# Side-chain preferences at a bacterial pleckstrin homology domain

The target was a Pleckstrin homology domain-containing protein from bacteria of the phylum Bacillota. The site combined an exposed β-strand, neighbouring sheet residues and a helical surface near the C-terminus.

Target sequence: MQELLVKGEEAVAAYKTIRDSAVFTNKRLIVRDAQGLSGKKVEIYSLPYTSINMWSTENAGKLLDLNAEVELWTRAGHIKVNLRKGIDVRKFDRLIANAILKN

Starting 80-residue minibinder: SYEKILELFKKRFMEAAKEIEKLKGIKLYSLEVVPSKVYPARLLIVFGLGDKTYTFAIYAKRLTEKIVEESVEEFRRLMQ

Here is the predicted structure of the unmutated complex.
Amino acid sequence: MQELLVKGEEAVAAYKTIRDSAVFTNKRLIVRDAQGLSGKKVEIYSLPYTSINMWSTENAGKLLDLNAEVELWTRAGHIKVNLRKGIDVRKFDRLIANAILKN
Amino acid sequence: SYEKILELFKKRFMEAAKEIEKLKGIKLYSLEVVPSKVYPARLLIVFGLGDKTYTFAIYAKRLTEKIVEESVEEFRRLMQ
């Protein structure tokens, strides 16, 4: 993970997802997405916060024992991120919003 | 001031949403300028639909009618 980061870049939060992980840095959102039939290929989306045009999160009243879906509409495409159960979706949404506000 | 162009944006956004059947029931929560150094006229549009909350960000240095039209068209494309 640190070998992906550039000078002056620090990881701020990391979340396990169904298909790998999502990492917030002080500069971008990095989404790792296992692809292919076996999942042996890992696709890495590097999403500067200003490349995220729209995102959605599930409202807090959803069943907490299920995986939560976050959708991102970005310059790199439409990305669906399934957070593992027990992860606070509102905290994830706050991190995205705060990252945009800082930039 | 951007007051008039923000009112135009709200009107055009809601008109576009009404044209799209799957957006029936959409609820606009906020539409505000949230400036940054690079994008002094950046807009955040927060709306609800079903059991989800959406945030649509427009990275603008200035708000113009052209930006309103372009952004509404982008919204249609993303929600189609």

All structures and binding changes described here were computed by a model, and none was measured. Each step altered the baseline, the best design up to that point.

## The paired strands

The binder's third strand initially paired with target residues N53 to N59. The first step, D51N, altered the loop residue just before that strand, whose backbone hydrogen-bonded to target N59. Predicted binding was unchanged. Asparagine kept the same bonds, suggesting that the negative charge mattered little.

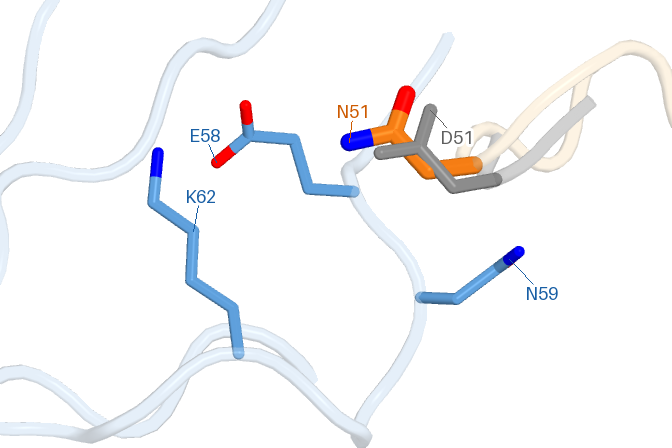
D51N near target E58, N59 and K62, with the old side chain gray, the new one orange and target residues blue. Dashes in these pictures mark polar contacts in a single prediction; the text counts only contacts that most of the models share.

D51P+Y54I changed the same loop residue along with binder Y54, which lay against target S56 and W73. The modelled interaction became much weaker, and the binder could not be placed reliably. Proline lacks a backbone amide hydrogen and isoleucine lacks tyrosine's broad ring, so either could have been responsible.

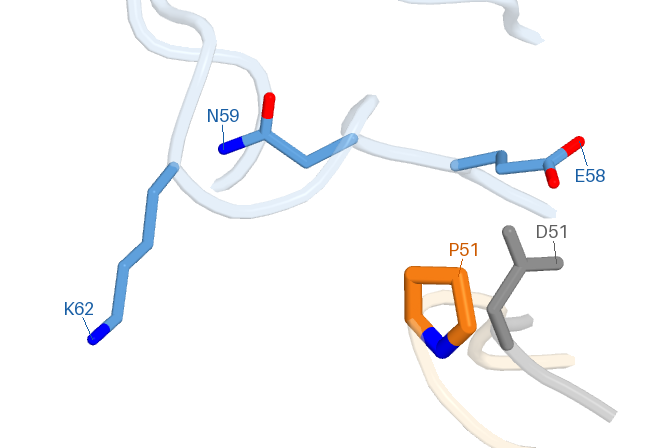
D51P beside target E58, N59 and K62.

In T53Y+Y54M, the same tyrosine was replaced together with binder T53, which hydrogen-bonded to target T57 and N59. This was predicted to diminish binding severely, again leaving no dependable arrangement. Losing the ring on target W73 was a plausible cause, as was added bulk at binder position 53.

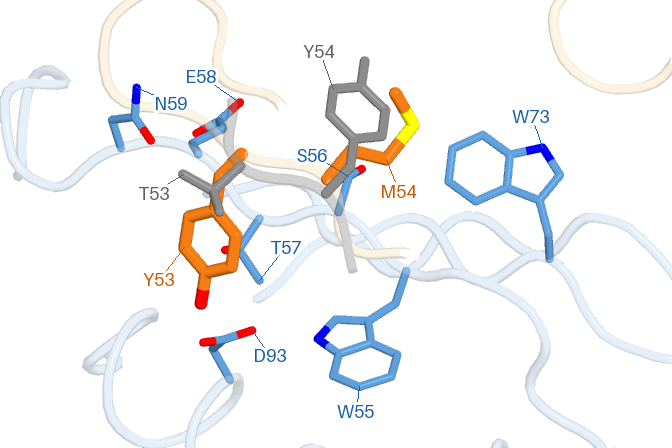
T53Y+Y54M laid onto the earlier pose, with target W55 to N59, W73 and D93.

## The sheet face and strand ends

Binder L78, on the second helix, rested on target M54 and W73. Changing it, as L78I, was predicted to be harmless. Isoleucine retained both contacts and binder F75 also reached target M54, consistent with a patch that accepted either similarly sized hydrophobic residue. The baseline kept leucine.

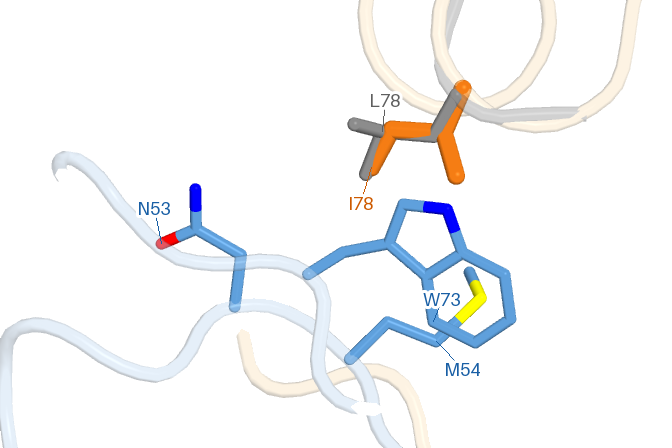
L78I with target N53, M54 and W73.

A57P replaced a third-strand alanine that made a backbone hydrogen bond with target N53. Predicted binding improved, and this became the baseline. The bond disappeared, but the proline ring settled against target W55 and L101, while binder L78 gained contact with target N53. Nonpolar packing between the target's strand and helix apparently outweighed this loss and others nearby.

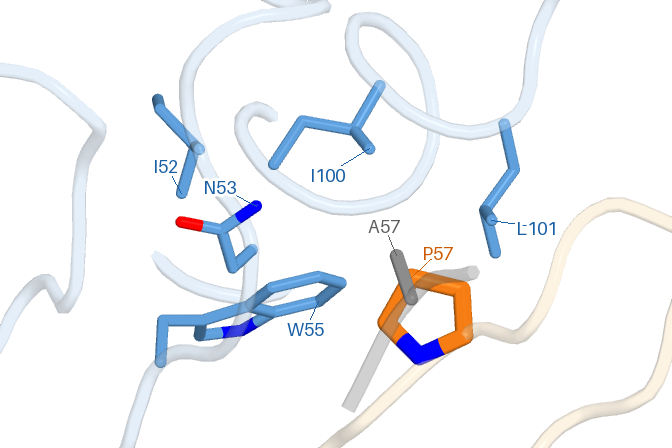
A57P among target I52, N53, W55, I100 and L101.

The next step was K52I+L78F. Binder K52 formed salt bridges with target E69 and E71, and binder L78 touched target N53, M54 and W73. Predicted binding fell sharply, with no trustworthy model of the complex. Isoleucine could not pair with the glutamates and phenylalanine may have crowded the sheet, but the effects were not separable.

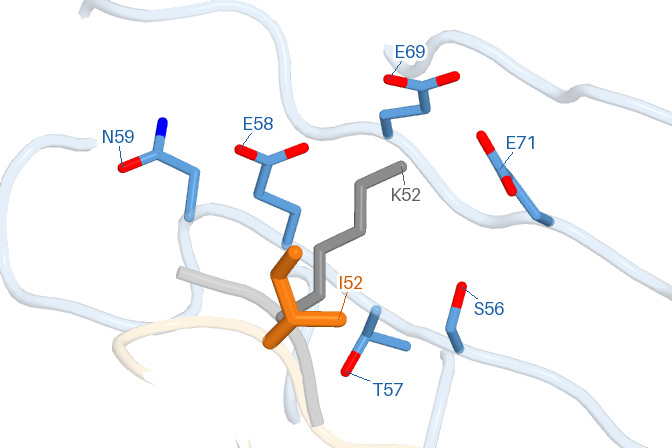
K52I near target S56 to N59, E69 and E71.

Y54T alone altered the binder tyrosine covering target S56 and W73. The modelled interaction was far weaker. The binder shifted, the threonine met target L63 instead, and binder F47 left target M54. The large ring probably helped hold the binder in place, which also fitted the two earlier steps that removed it.

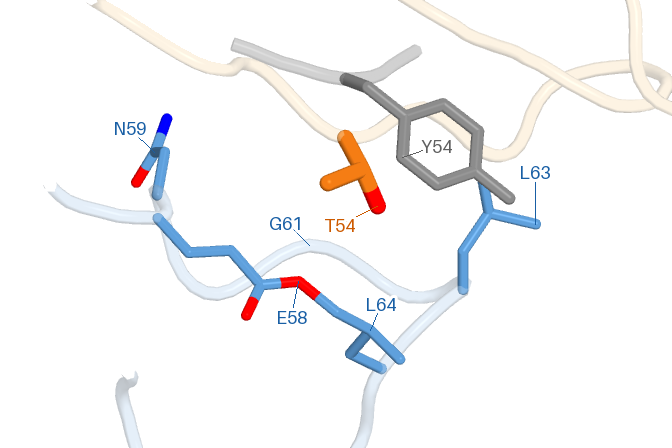
Y54T with the old binder laid onto the new pose, near target E58, N59, G61, L63 and L64.

F56W enlarged a binder residue lying on target M54, and predicted binding stayed about level. Tryptophan kept that contact, though binder M79 lost it, and binder K37 gained a backbone bond to target N103. The position seemed to tolerate a bigger ring without profiting from it.

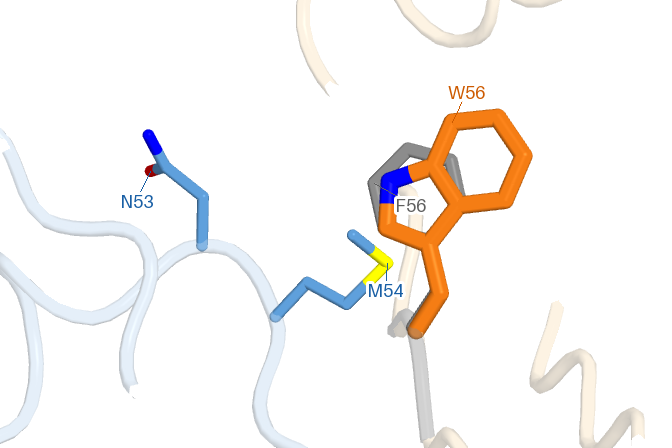
F56W beside target N53 and M54.

## The helical surface and adjoining sheet

Y39K+Y59F changed two binder tyrosines with only marginal contacts in the baseline, Y39 to target N103 and Y59 to target I100 and L101. The modelled interaction got stronger, and both changes were carried forward. The lysine lay against target N103, the phenylalanine against target T50 and I100, and binder S36 hydrogen-bonded to the backbone of target L101. A closer fit along the helix may have helped, although neither change could be credited alone.

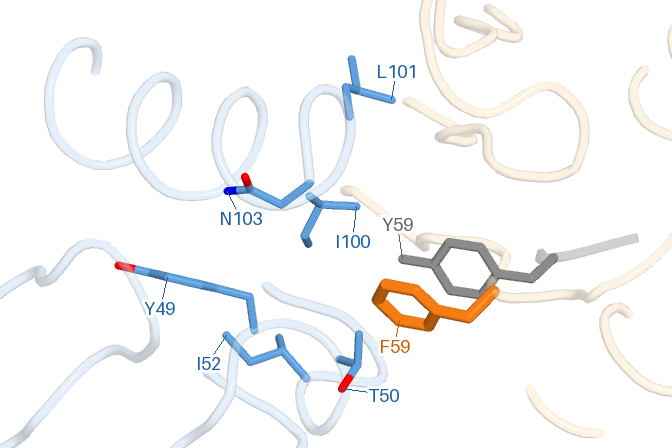
Y59F with target Y49, T50, I52, I100, L101 and N103.

L43M+P57L altered binder L43, which grazed target L101, and binder P57, now nestled against target N53, W55 and I100. The pair was predicted to be very harmful. Methionine made no stable contact. Leucine restored the backbone bond to target N53 and still touched target W55 and I100, but binder S36 lost target L101. Proline's compact ring may have seated the neighbouring residues better, though L43M could also have contributed.

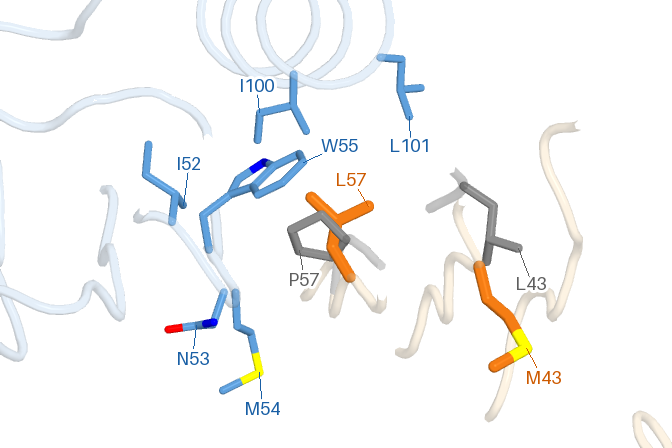
L43M+P57L near target I52 to W55, I100 and L101.

K52N+L78V replaced the binder lysine bridging target E69 and E71 and the leucine on target N53, M54 and W73. Predicted binding was reduced. Valine kept all three partners, whereas asparagine lay against target T57 and made no salt bridges. Lost charge pairing was the likelier explanation, although it was not isolated.

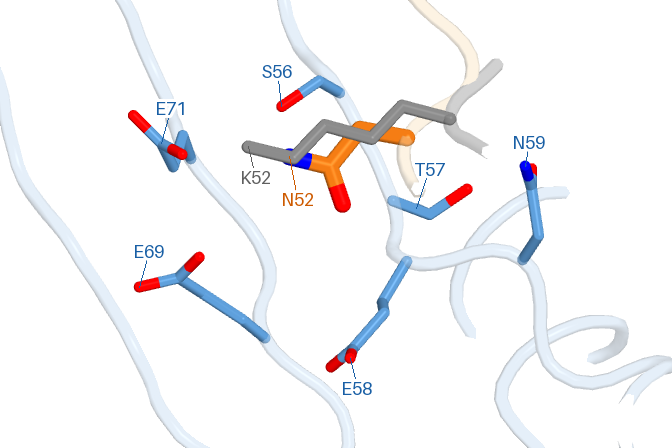
K52N with target S56 to N59, E69 and E71.

P57N+F59Y changed the binder proline on target N53, W55 and I100 and the phenylalanine on target T50 and I100. The modelled interaction weakened greatly. Asparagine regained the backbone bond to target N53 but lost the packing, and tyrosine made only glancing contacts. As with leucine, that bond seemed a poor substitute for the proline ring.

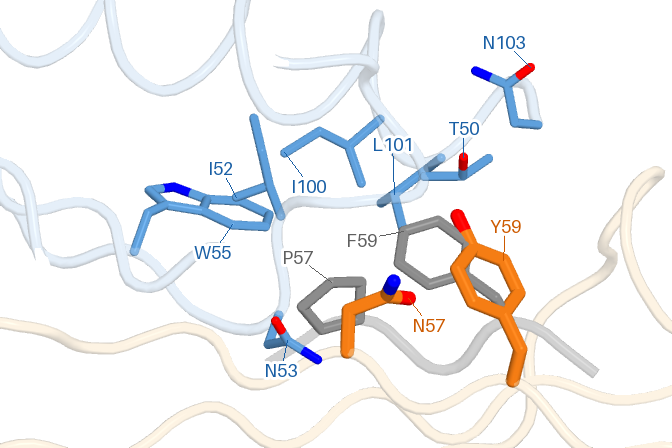
P57N+F59Y among target T50, I52, N53, W55, I100, L101 and N103.

L44E+L78R put charges in place of two binder leucines, L44 against target A97 and L101, and L78 against target N53, M54 and W73. Predicted binding dropped steeply, and no reliable placement emerged. Burying charge against nonpolar surfaces is costly, which could have applied at either position.

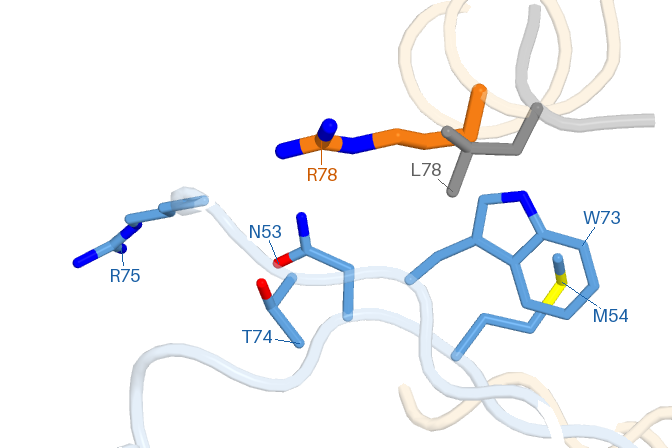
L78R near target N53, M54, W73, T74 and R75.

## Around target T50 and I100

K39Q+F59Y altered the binder lysine on target N103 and the phenylalanine on target T50 and I100. Predicted binding was essentially unchanged. Glutamine only brushed target K102, while tyrosine kept the ring's contacts and hydrogen-bonded to the backbone of target Y49 and I52. Neither K39 nor F59 thus appeared essential, leaving their earlier joint gain only partly explained. The result also pointed to P57N as the main liability in P57N+F59Y.

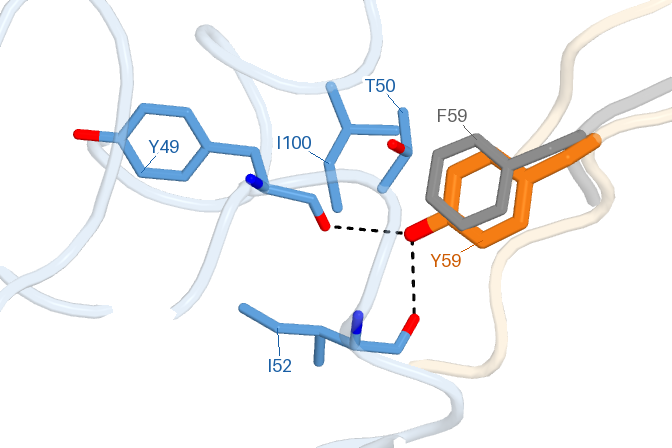
F59Y with target Y49, T50, I52 and I100.

F59R+L78Q made two binder residues polar, the ring on target T50 and I100 and the leucine on target N53, M54 and W73. This was predicted to diminish binding. Arginine left target I100 but bonded to the backbone of target Y49 and I52. Glutamine scarcely reached the leucine's partners, and binder Y54 lost contact with target M54, so looser packing on the sheet may have been the cause.

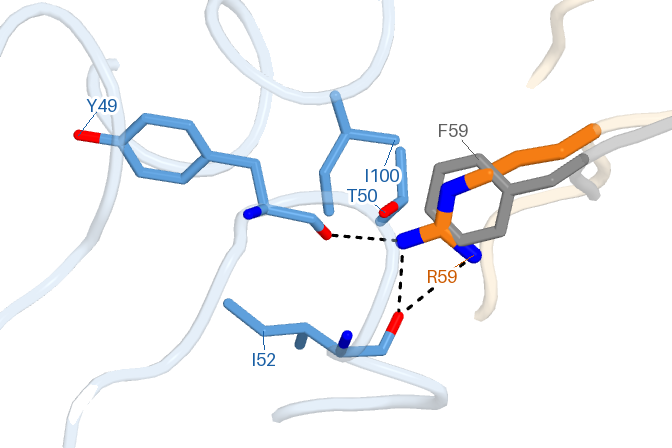
F59R with target Y49, T50, I52 and I100.

F59T alone removed the binder ring from target T50 and I100. The modelled interaction was about as strong as before, even though threonine made little contact beyond grazing target I100. The ring therefore seemed dispensable, which shifted suspicion in the preceding step toward L78Q.

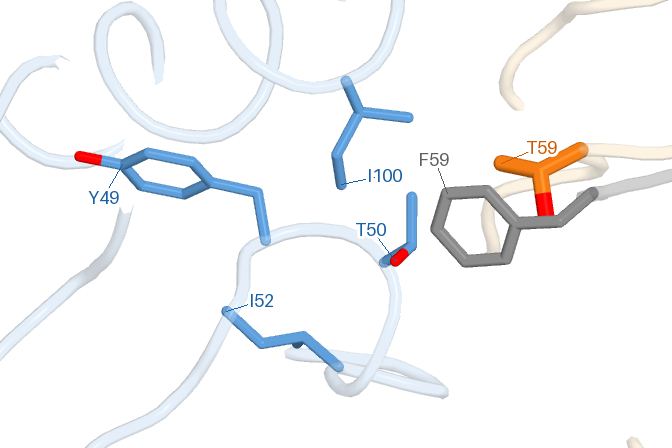
F59T with target Y49, T50, I52 and I100.

V34I+F59Y combined a change at a binder valine that just reached target L101 with another at the ring on target T50 and I100. The pair was predicted to be harmless, with no gain over the baseline. Isoleucine remained peripheral, and tyrosine again bonded to the backbone of target Y49 and I52, apparently to no net advantage.

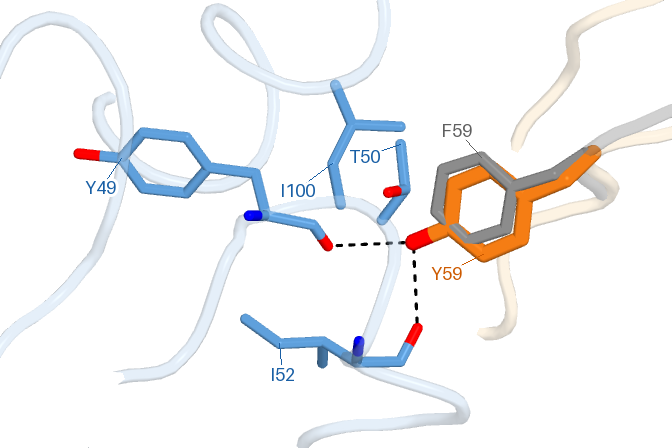
F59Y with target Y49, T50, I52 and I100.

## Around target L101

V38F enlarged a binder loop residue that lightly touched target L101 and K102. Predicted binding changed little. Phenylalanine made fuller contact with both, so the added packing did not account for the outcome; this rim may have been too exposed to reward it.

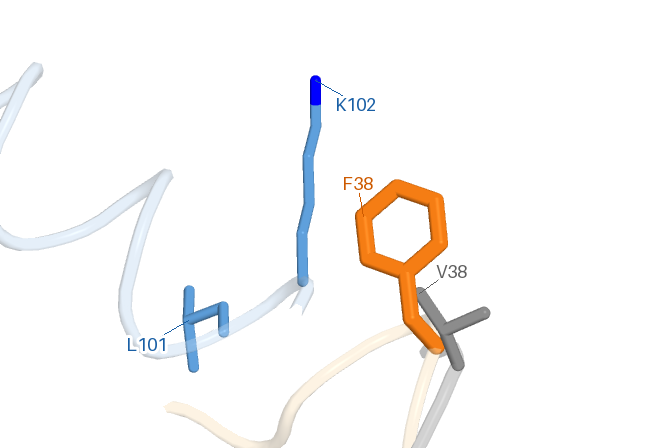
V38F beside target L101 and K102.

L44Y replaced the binder's second-strand leucine against target A97 and L101. The change was predicted to be strongly harmful. Tyrosine touched target W55 and L101 and bonded to the backbone of target A97, but binder S36 lost target L101 and binder K39 lost target N103. The larger ring probably disturbed the fit along the helix.

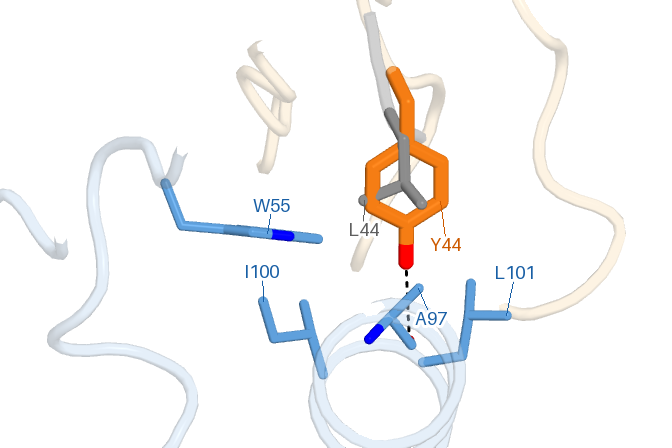
L44Y among target W55, A97, I100 and L101.

## The interface as a whole

The best design was Y39K+A57P+Y59F. Its predicted binding was far stronger than that of the starting design, and its interface was modelled with confidence.

Final sequence: SYEKILELFKKRFMEAAKEIEKLKGIKLYSLEVVPSKVKPARLLIVFGLGDKTYTFPIFAKRLTEKIVEESVEEFRRLMQ

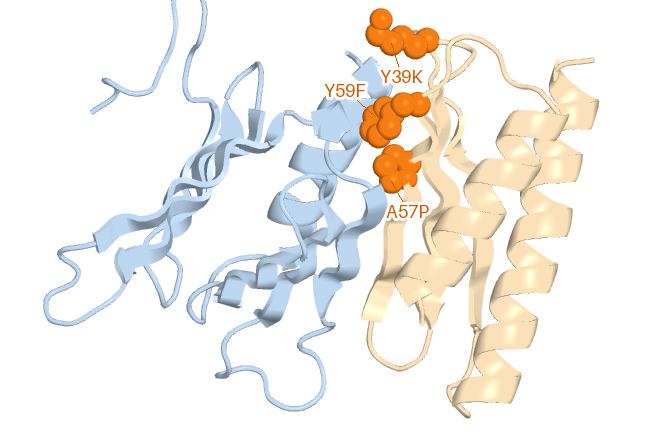
The final complex, with the target pale blue, the binder pale orange and side chains that differ from the start as orange spheres.

The predictions favored a binder that paired its backbone with target W55, T57 and N59 and packed closely on either side of that strand. On the sheet, they favored tyrosine at binder position 54 over target S56 and W73, leucine or isoleucine at 78, and an aromatic residue at 56 against target M54. Toward the helix, they favored proline at binder position 57 against target W55 and I100, and leucine at 44 against target A97 and L101. Lysine at binder position 52, opposite target E69 and E71, also appeared worth keeping, although it was only changed in pairs.

Binder positions 34, 38, 39 and 59 tolerated substitution, and 51 accepted asparagine. The predictions argued most directly against shrinking binder Y54 or enlarging binder L44. Evidence from paired changes also weighed against replacing binder P57, removing the charge at 52, or placing polar residues at 44 and 78. Extra hydrogen bonds did not make up for a disturbed fit in these models.